User: What is the target, and where does the binder sit?

Advisor: It is a fungal cytidine deaminase, an enzyme that converts cytidine to uridine. The site comprises its proline-rich N-terminal stretch, the following helix, and a nearby loop and strand.

User: Here is the target: MSTTPPLPPPQTTTTEPPQNLHGLSPAQFALLKQKTLSAKSHAYCPYSRFPVGACLLAAPPQATAAAAEPATYITGANVENASYPTGICAERTALAKAVTDGHRAFAALAVAADTETPASPCGMCRQFVREFCAADMPVFMFDREGGCVVVTLGELLPMSFGPEQLLGREGGERA

And the starting design, a 65-residue helical minibinder: NKLYDEMIEKYKDNKTEVEIFLFFYDQWDTDPDLKELLSYYSKEEQRILKEFLKRLKKYVEEKSQ

Here is the predicted structure of the unmutated complex.
Amino acid sequence: MSTTPPLPPPQTTTTEPPQNLHGLSPAQFALLKQKTLSAKSHAYCPYSRFPVGACLLAAPPQATAAAAEPATYITGANVENASYPTGICAERTALAKAVTDGHRAFAALAVAADTETPASPCGMCRQFVREFCAADMPVFMFDREGGCVVVTLGELLPMSFGPEQLLGREGGERA
Amino acid sequence: NKLYDEMIEKYKDNKTEVEIFLFFYDQWDTDPDLKELLSYYSKEEQRILKEFLKRLKKYVEEKSQ
Repeated sequence: MSTTPPLPPPQTTTTEPPQNLHGLSPAQFALLKQKTLSAKSHAYCPYSRFPVGACLLAAPPQATAAAAEPATYITGANVENASYPTGICAERTALAKAVTDGHRAFAALAVAADTETPASPCGMCRQFVREFCAADMPVFMFDREGGCVVVTLGELLPMSFGPEQLLGREGGERA
Repeated sequence: NKLYDEMIEKYKDNKTEVEIFLFFYDQWDTDPDLKELLSYYSKEEQRILKEFLKRLKKYVEEKSQ
């Protein structure tokens, strides 16, 4: 006799969602998570065997109450190359697709990798993201189990430049 | 019934997850992002989830005494 429970609710892995969703509705967060985790399966990563998924939420989110349609989500996954420098990270594939589809403003970025703890975007991806995304935009980072850490892009960029730059820039943004 | 009691016991103490689930119940037929999320699940799975959410809401209302 099996009492197998139904599929758990979309964000009901053993890890808790972040307390602050940075303006995303619970449905937008859950859908962003689902799409980001699912995007890993579309990676082309024969050299690293390390799939990464990404998803952008285009601005404005559901905050424009007139929209009866779901918000726009744009996924990406890493595309490796035998010449490693010509590879494209998941975040860049998602952003390039979103921008060429006409999107210029984003409410969130999410990334997922098969890591025990959430991993941040690489340095090349951070610069590409900075071109189109505000410093206060949330970046959600998911691990293998769906556990999540969220920081703003501004916090992530100083970490990429080094600890001293992070400490010097935390309150120094043109705000 | 016994399944739903087990699901409630699993999640009842996680305040953030409970808030998310209650949003799902309250917006079940109205939120377009939720509708798209639910499309990843069969109609039977959706029915079971909705019943869980209904029971969770009752549990939370009773505990707020």

How should I read your answers?

Advisor: All structures and effects on binding are a prediction model's plausible guesses, not measurements. Each round is compared with the baseline, the best design so far.

User: Round one is Y11H/N14W. The binder's Tyr11 grazes target Pro9 and Thr12, and its Asn14 hydrogen-bonds to Glu16.

Advisor: The pair is predicted to destabilize the complex greatly, so the baseline stays. No reliable binding mode emerges. Tryptophan may be too bulky for that loop, though either swap could be responsible.

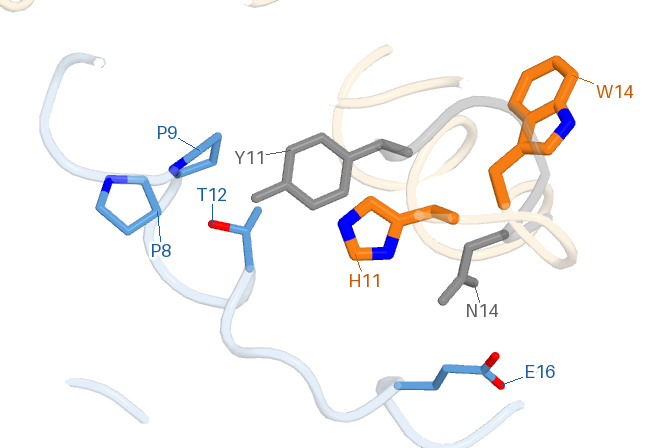
Y11H/N14W overlaid on the earlier pose near Pro9, Thr12 and Glu16, with old side chains gray, new ones orange and target residues blue. These views use one predicted model apiece and draw its polar contacts as dashes; the text counts only contacts that most of the models share.

User: What about E36K/L37E? In the binder's third helix, Glu36 touches target Leu31 and forms a salt bridge with Lys35, while Leu37 meets Pro10, Ala30, Leu31 and Gln34.

Advisor: Severe destabilization is predicted, and both are dropped. The binder's placement becomes uncertain. Lysine would face a like charge and glutamate a largely nonpolar patch, so both are plausible causes.

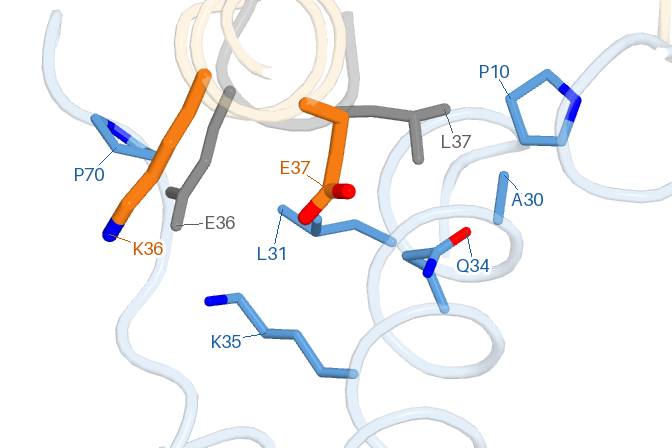
E36K/L37E overlaid on the earlier pose near Ala30, Leu31, Gln34 and Lys35.

User: And Y40R? Tyr40, further along that helix, rests against target Gln34.

Advisor: This swap alone is predicted to destabilize the complex sharply and is discarded. It yields no trustworthy arrangement. Arginine probably cannot replace the ring's flat surface, and it brings positive charge near target Lys35.

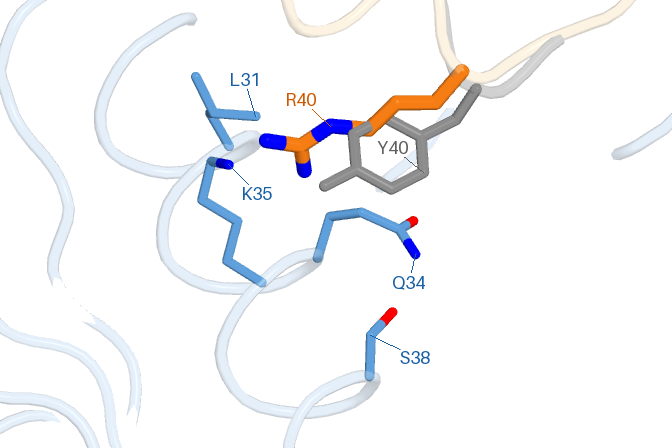
Y40R overlaid on the earlier pose near Gln34 and Lys35.

User: Next is F23L, in the second helix, where Phe23 covers target Pro26 and Ala27.

Advisor: The baseline stays, since the complex is predicted to be far less stable. The model cannot settle on a pose. Aromatic rings stack well against proline, so leucine's hydrophobicity may not suffice.

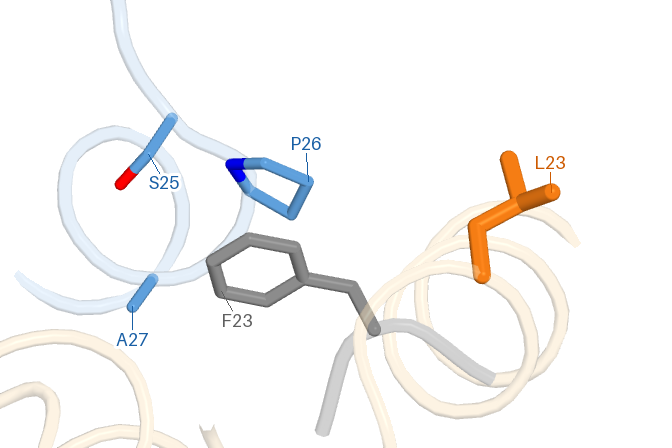
F23L overlaid on the earlier pose near Pro26 and Ala27.

User: How about F23A/L34R? That changes the same ring, plus binder Leu34, which just brushes target Ala27.

Advisor: These are predicted to destabilize the complex heavily, and neither is kept. The docking is unresolved. Losing the ring could explain it, as with leucine, but the arginine's share is unknown.

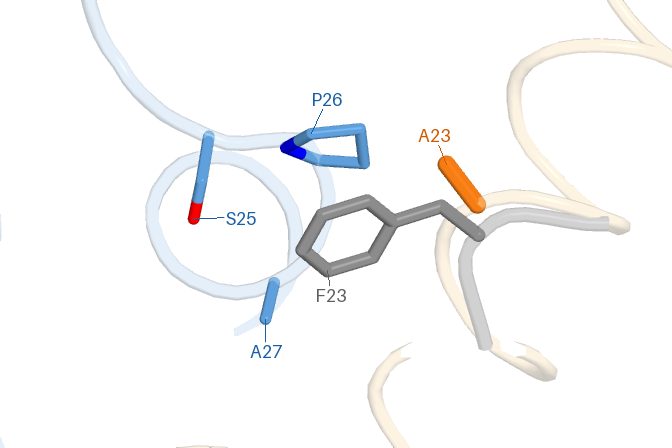
F23A overlaid on the earlier pose near Pro26 and Ala27.

User: Then E17R/D33M. Binder Glu17 touches target Pro17. Binder Asp33 contacts Ala27, Gln28 and Pro70, and hydrogen-bonds to Tyr73 and the Ala71 backbone.

Advisor: A large destabilization is predicted, leaving the baseline unchanged. No dependable pose forms. Methionine cannot reproduce aspartate's hydrogen bonds, a likely cost, although arginine may contribute.

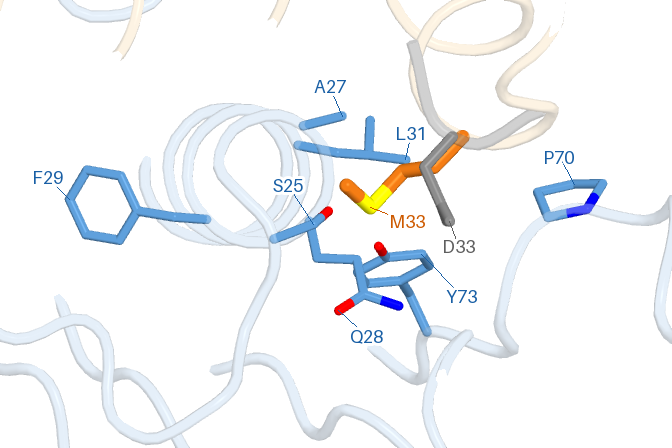
D33M overlaid on the earlier pose near Ala27, Gln28, Pro70 and Tyr73.

User: What does L3V do? Leu3, in the first helix, lies against target Pro6.

Advisor: It is predicted to leave stability about the same, and is not adopted. Valine only skims Pro6 and Pro8, and binder Leu49 loses target Pro9, suggesting these contacts matter little.

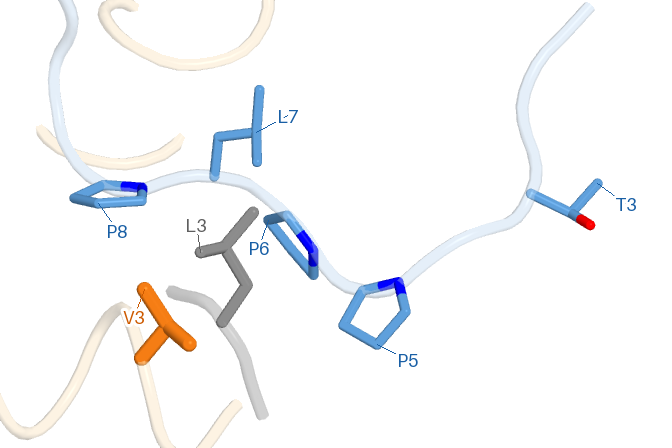
L3V near Pro6 and Pro8.

User: And F24I/L49I? Phe24 sits against target Pro26 and Ala30, and Leu49, in the fourth helix, against Pro9.

Advisor: Together they are predicted to destabilize the complex markedly, so both are dropped. The binding geometry is unclear. Isoleucine may cover less of the target helix than phenylalanine, but the swaps cannot be separated.

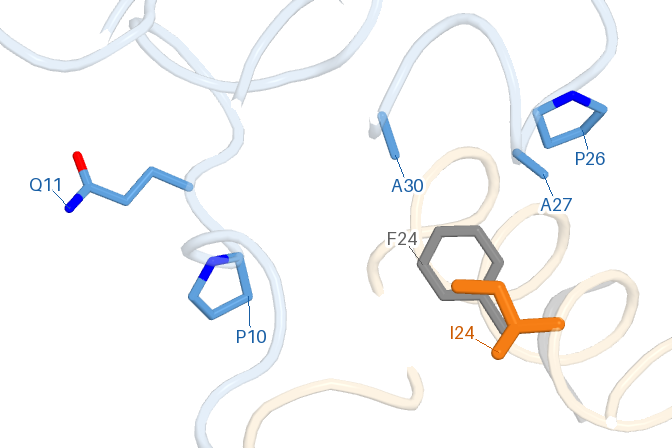
F24I near Pro26, Ala27 and Ala30.

User: Now E17A, at the second-helix glutamate touching target Pro17.

Advisor: Alanine is predicted to destabilize the complex substantially and is set aside. The binder finds no convincing position. Perhaps a methyl group is too short to reach the proline.

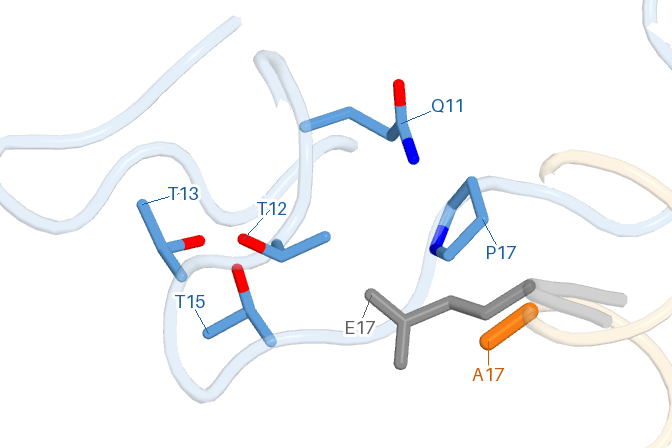
E17A overlaid on the earlier pose near Thr12, Thr13 and Pro17.

User: And E17Q, at that same contact?

Advisor: Glutamine is predicted to stabilize the complex, and this becomes the baseline. It still touches Pro17, while binder Tyr41 and Leu49 lose target Pro10 and Pro9. The contacts don't explain the gain; keeping the length without the charge may suit a site near target Glu16.

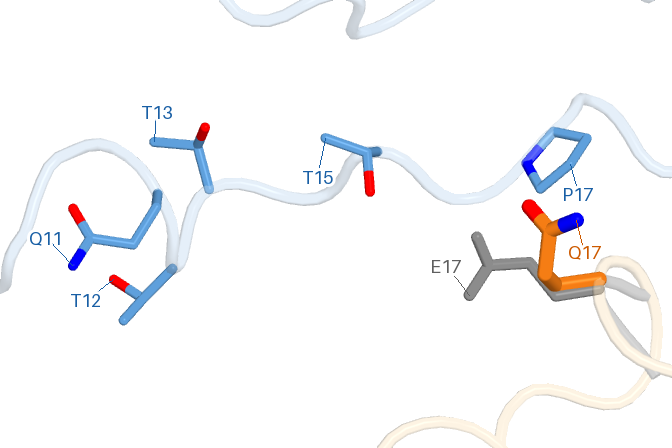
E17Q near Thr12, Thr13 and Pro17.

User: What about N14S/F23Y? In this baseline, Asn14 touches target Glu16 without a hydrogen bond, and Phe23 touches only Pro26.

Advisor: The prediction is a more stable complex, so both carry forward. Ser14 hydrogen-bonds to Glu16, and Tyr23 meets both Pro26 and Ala27. The small hydrogen-bond donor, the extended ring or both could account for it.

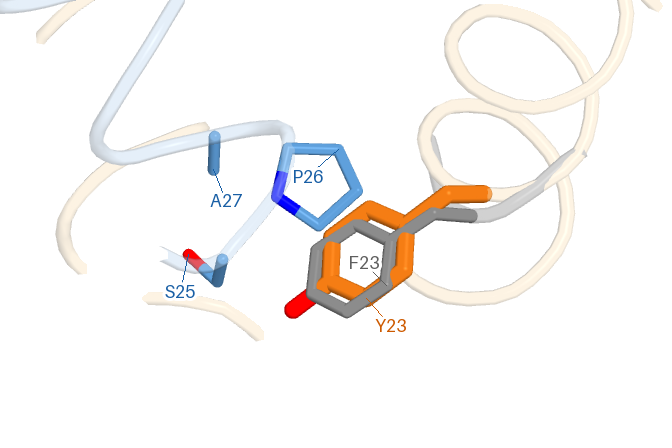
F23Y near Pro26 and Ala27.

User: Next, Q27N/S39T. Neither binder residue, in the second and third helices respectively, touches the target consistently.

Advisor: They are predicted to stabilize the complex and join the baseline. Neither new residue makes a lasting target contact, so the contacts offer no explanation.

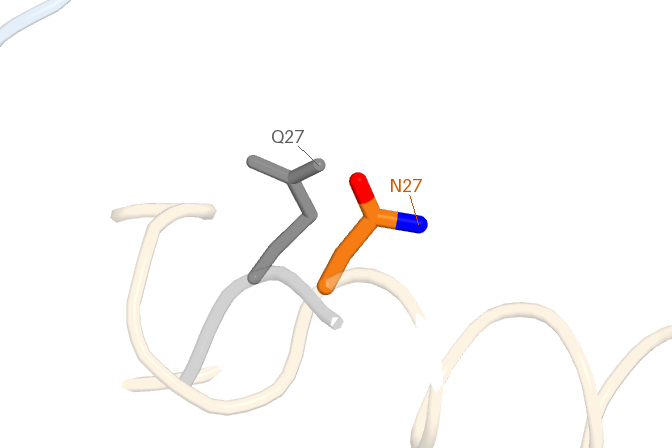
Q27N, with no target residue close enough to draw.

User: How does T16L/Y23H fare? Binder Thr16 touches target Pro17, and Tyr23 covers Pro26 and Ala27.

Advisor: The pair is predicted to destabilize the complex strongly and is not kept. Leu16 holds Pro17 and adds Gln19, and binder Leu49 regains Pro9, but His23 loses Ala27. The smaller, more polar ring may outweigh those additions, though leucine could also be at fault.

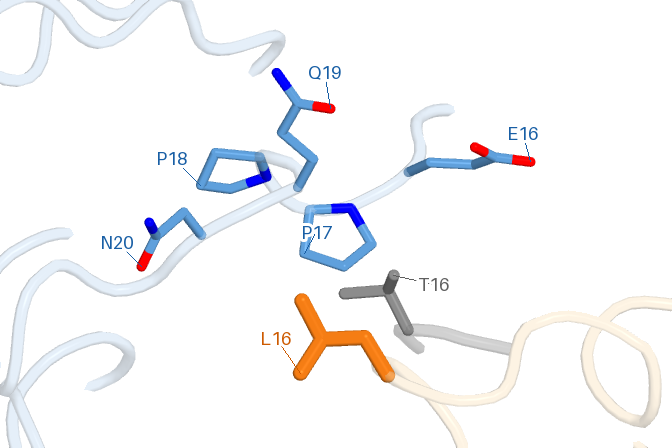
T16L near Pro17 and Gln19.

User: And P32F/I48F? Pro32, early in the third helix, meets target Ala68, Glu69 and Pro70. Ile48 touches Pro6.

Advisor: Major destabilization is predicted, so the baseline holds. The partners have no well-defined fit. Either bulky ring might crowd the target, and removing proline could alter the helix's start.

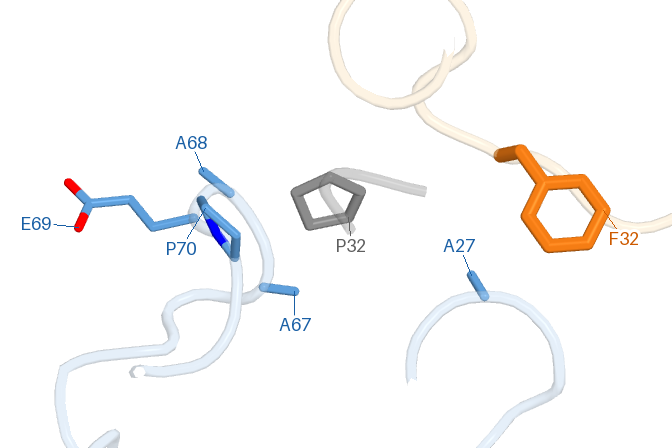
P32F overlaid on the earlier pose near Ala68, Glu69 and Pro70.

User: What of L3I/Y40F? Leu3 contacts target Pro6, and Tyr40 contacts Gln34.

Advisor: Predicted stability is essentially unchanged, and the baseline stays. Ile3 has no steady contact, while Phe40 keeps Gln34. Elsewhere, target Ala27 trades binder Tyr23 for Phe24, and binder Lys10 loses Thr13. Position 40 seems to need its ring more than its hydroxyl.

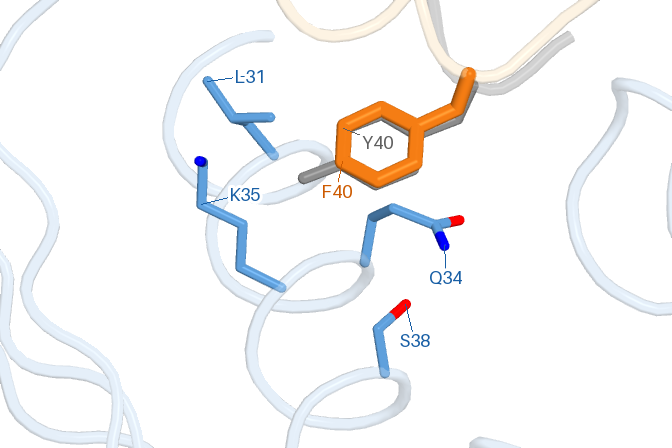
Y40F near Leu31, Gln34 and Lys35.

User: And L37M? Leu37 now nestles against target Ala30, Leu31 and Gln34.

Advisor: Methionine is predicted to destabilize the complex, though more moderately, and is dropped. It retains Ala30 and Leu31 but loses Gln34, and binder Lys10 loses Thr13. Leucine's branched shape probably fills this patch better.

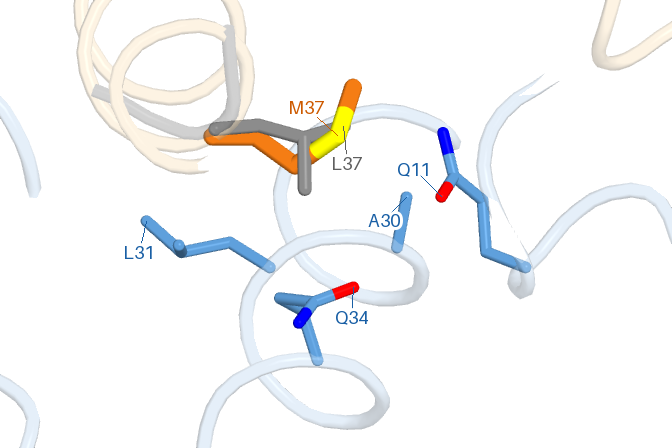
L37M near Ala30, Leu31 and Gln34.

User: Which design comes out best?

Advisor: The one carrying N14S/E17Q/F23Y/Q27N/S39T, predicted to form a far more stable complex than the start, with a confidently modelled interface: NKLYDEMIEKYKDSKTQVEIFLYFYDNWDTDPDLKELLTYYSKEEQRILKEFLKRLKKYVEEKSQ

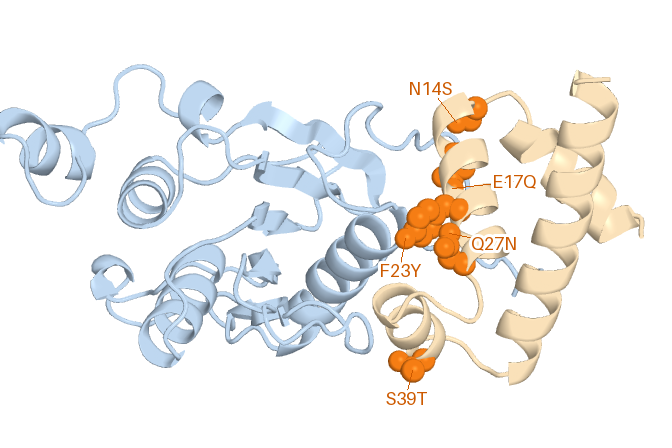
The final complex, with the target pale blue, the binder pale orange and changed side chains as orange spheres.

User: So what does this target want from a binder?

Advisor: The predictions favor nonpolar cover for its helix: a six-membered aromatic ring at binder position 23 over Pro26 and Ala27, leucine at 37 against Ala30, Leu31 and Gln34, and an aromatic at 40 beside Gln34. At 17, they favor neutral glutamine against target Pro17.

With evidence only from paired swaps, they also favor binder Ser14 bonding to Glu16, Phe24 against Pro26 and Ala30, Pro32 beside the Ala68 loop, Asp33 bonding to Ala71 and Tyr73, and Glu36 opposite Lys35. Position 3 appears tolerant.

Avoid losing the ring at 23, alanine at 17, methionine at 37 and arginine at 40. Less certainly, avoid bulky rings at 14, 32 and 48, positive charge at 36 and negative charge at 37.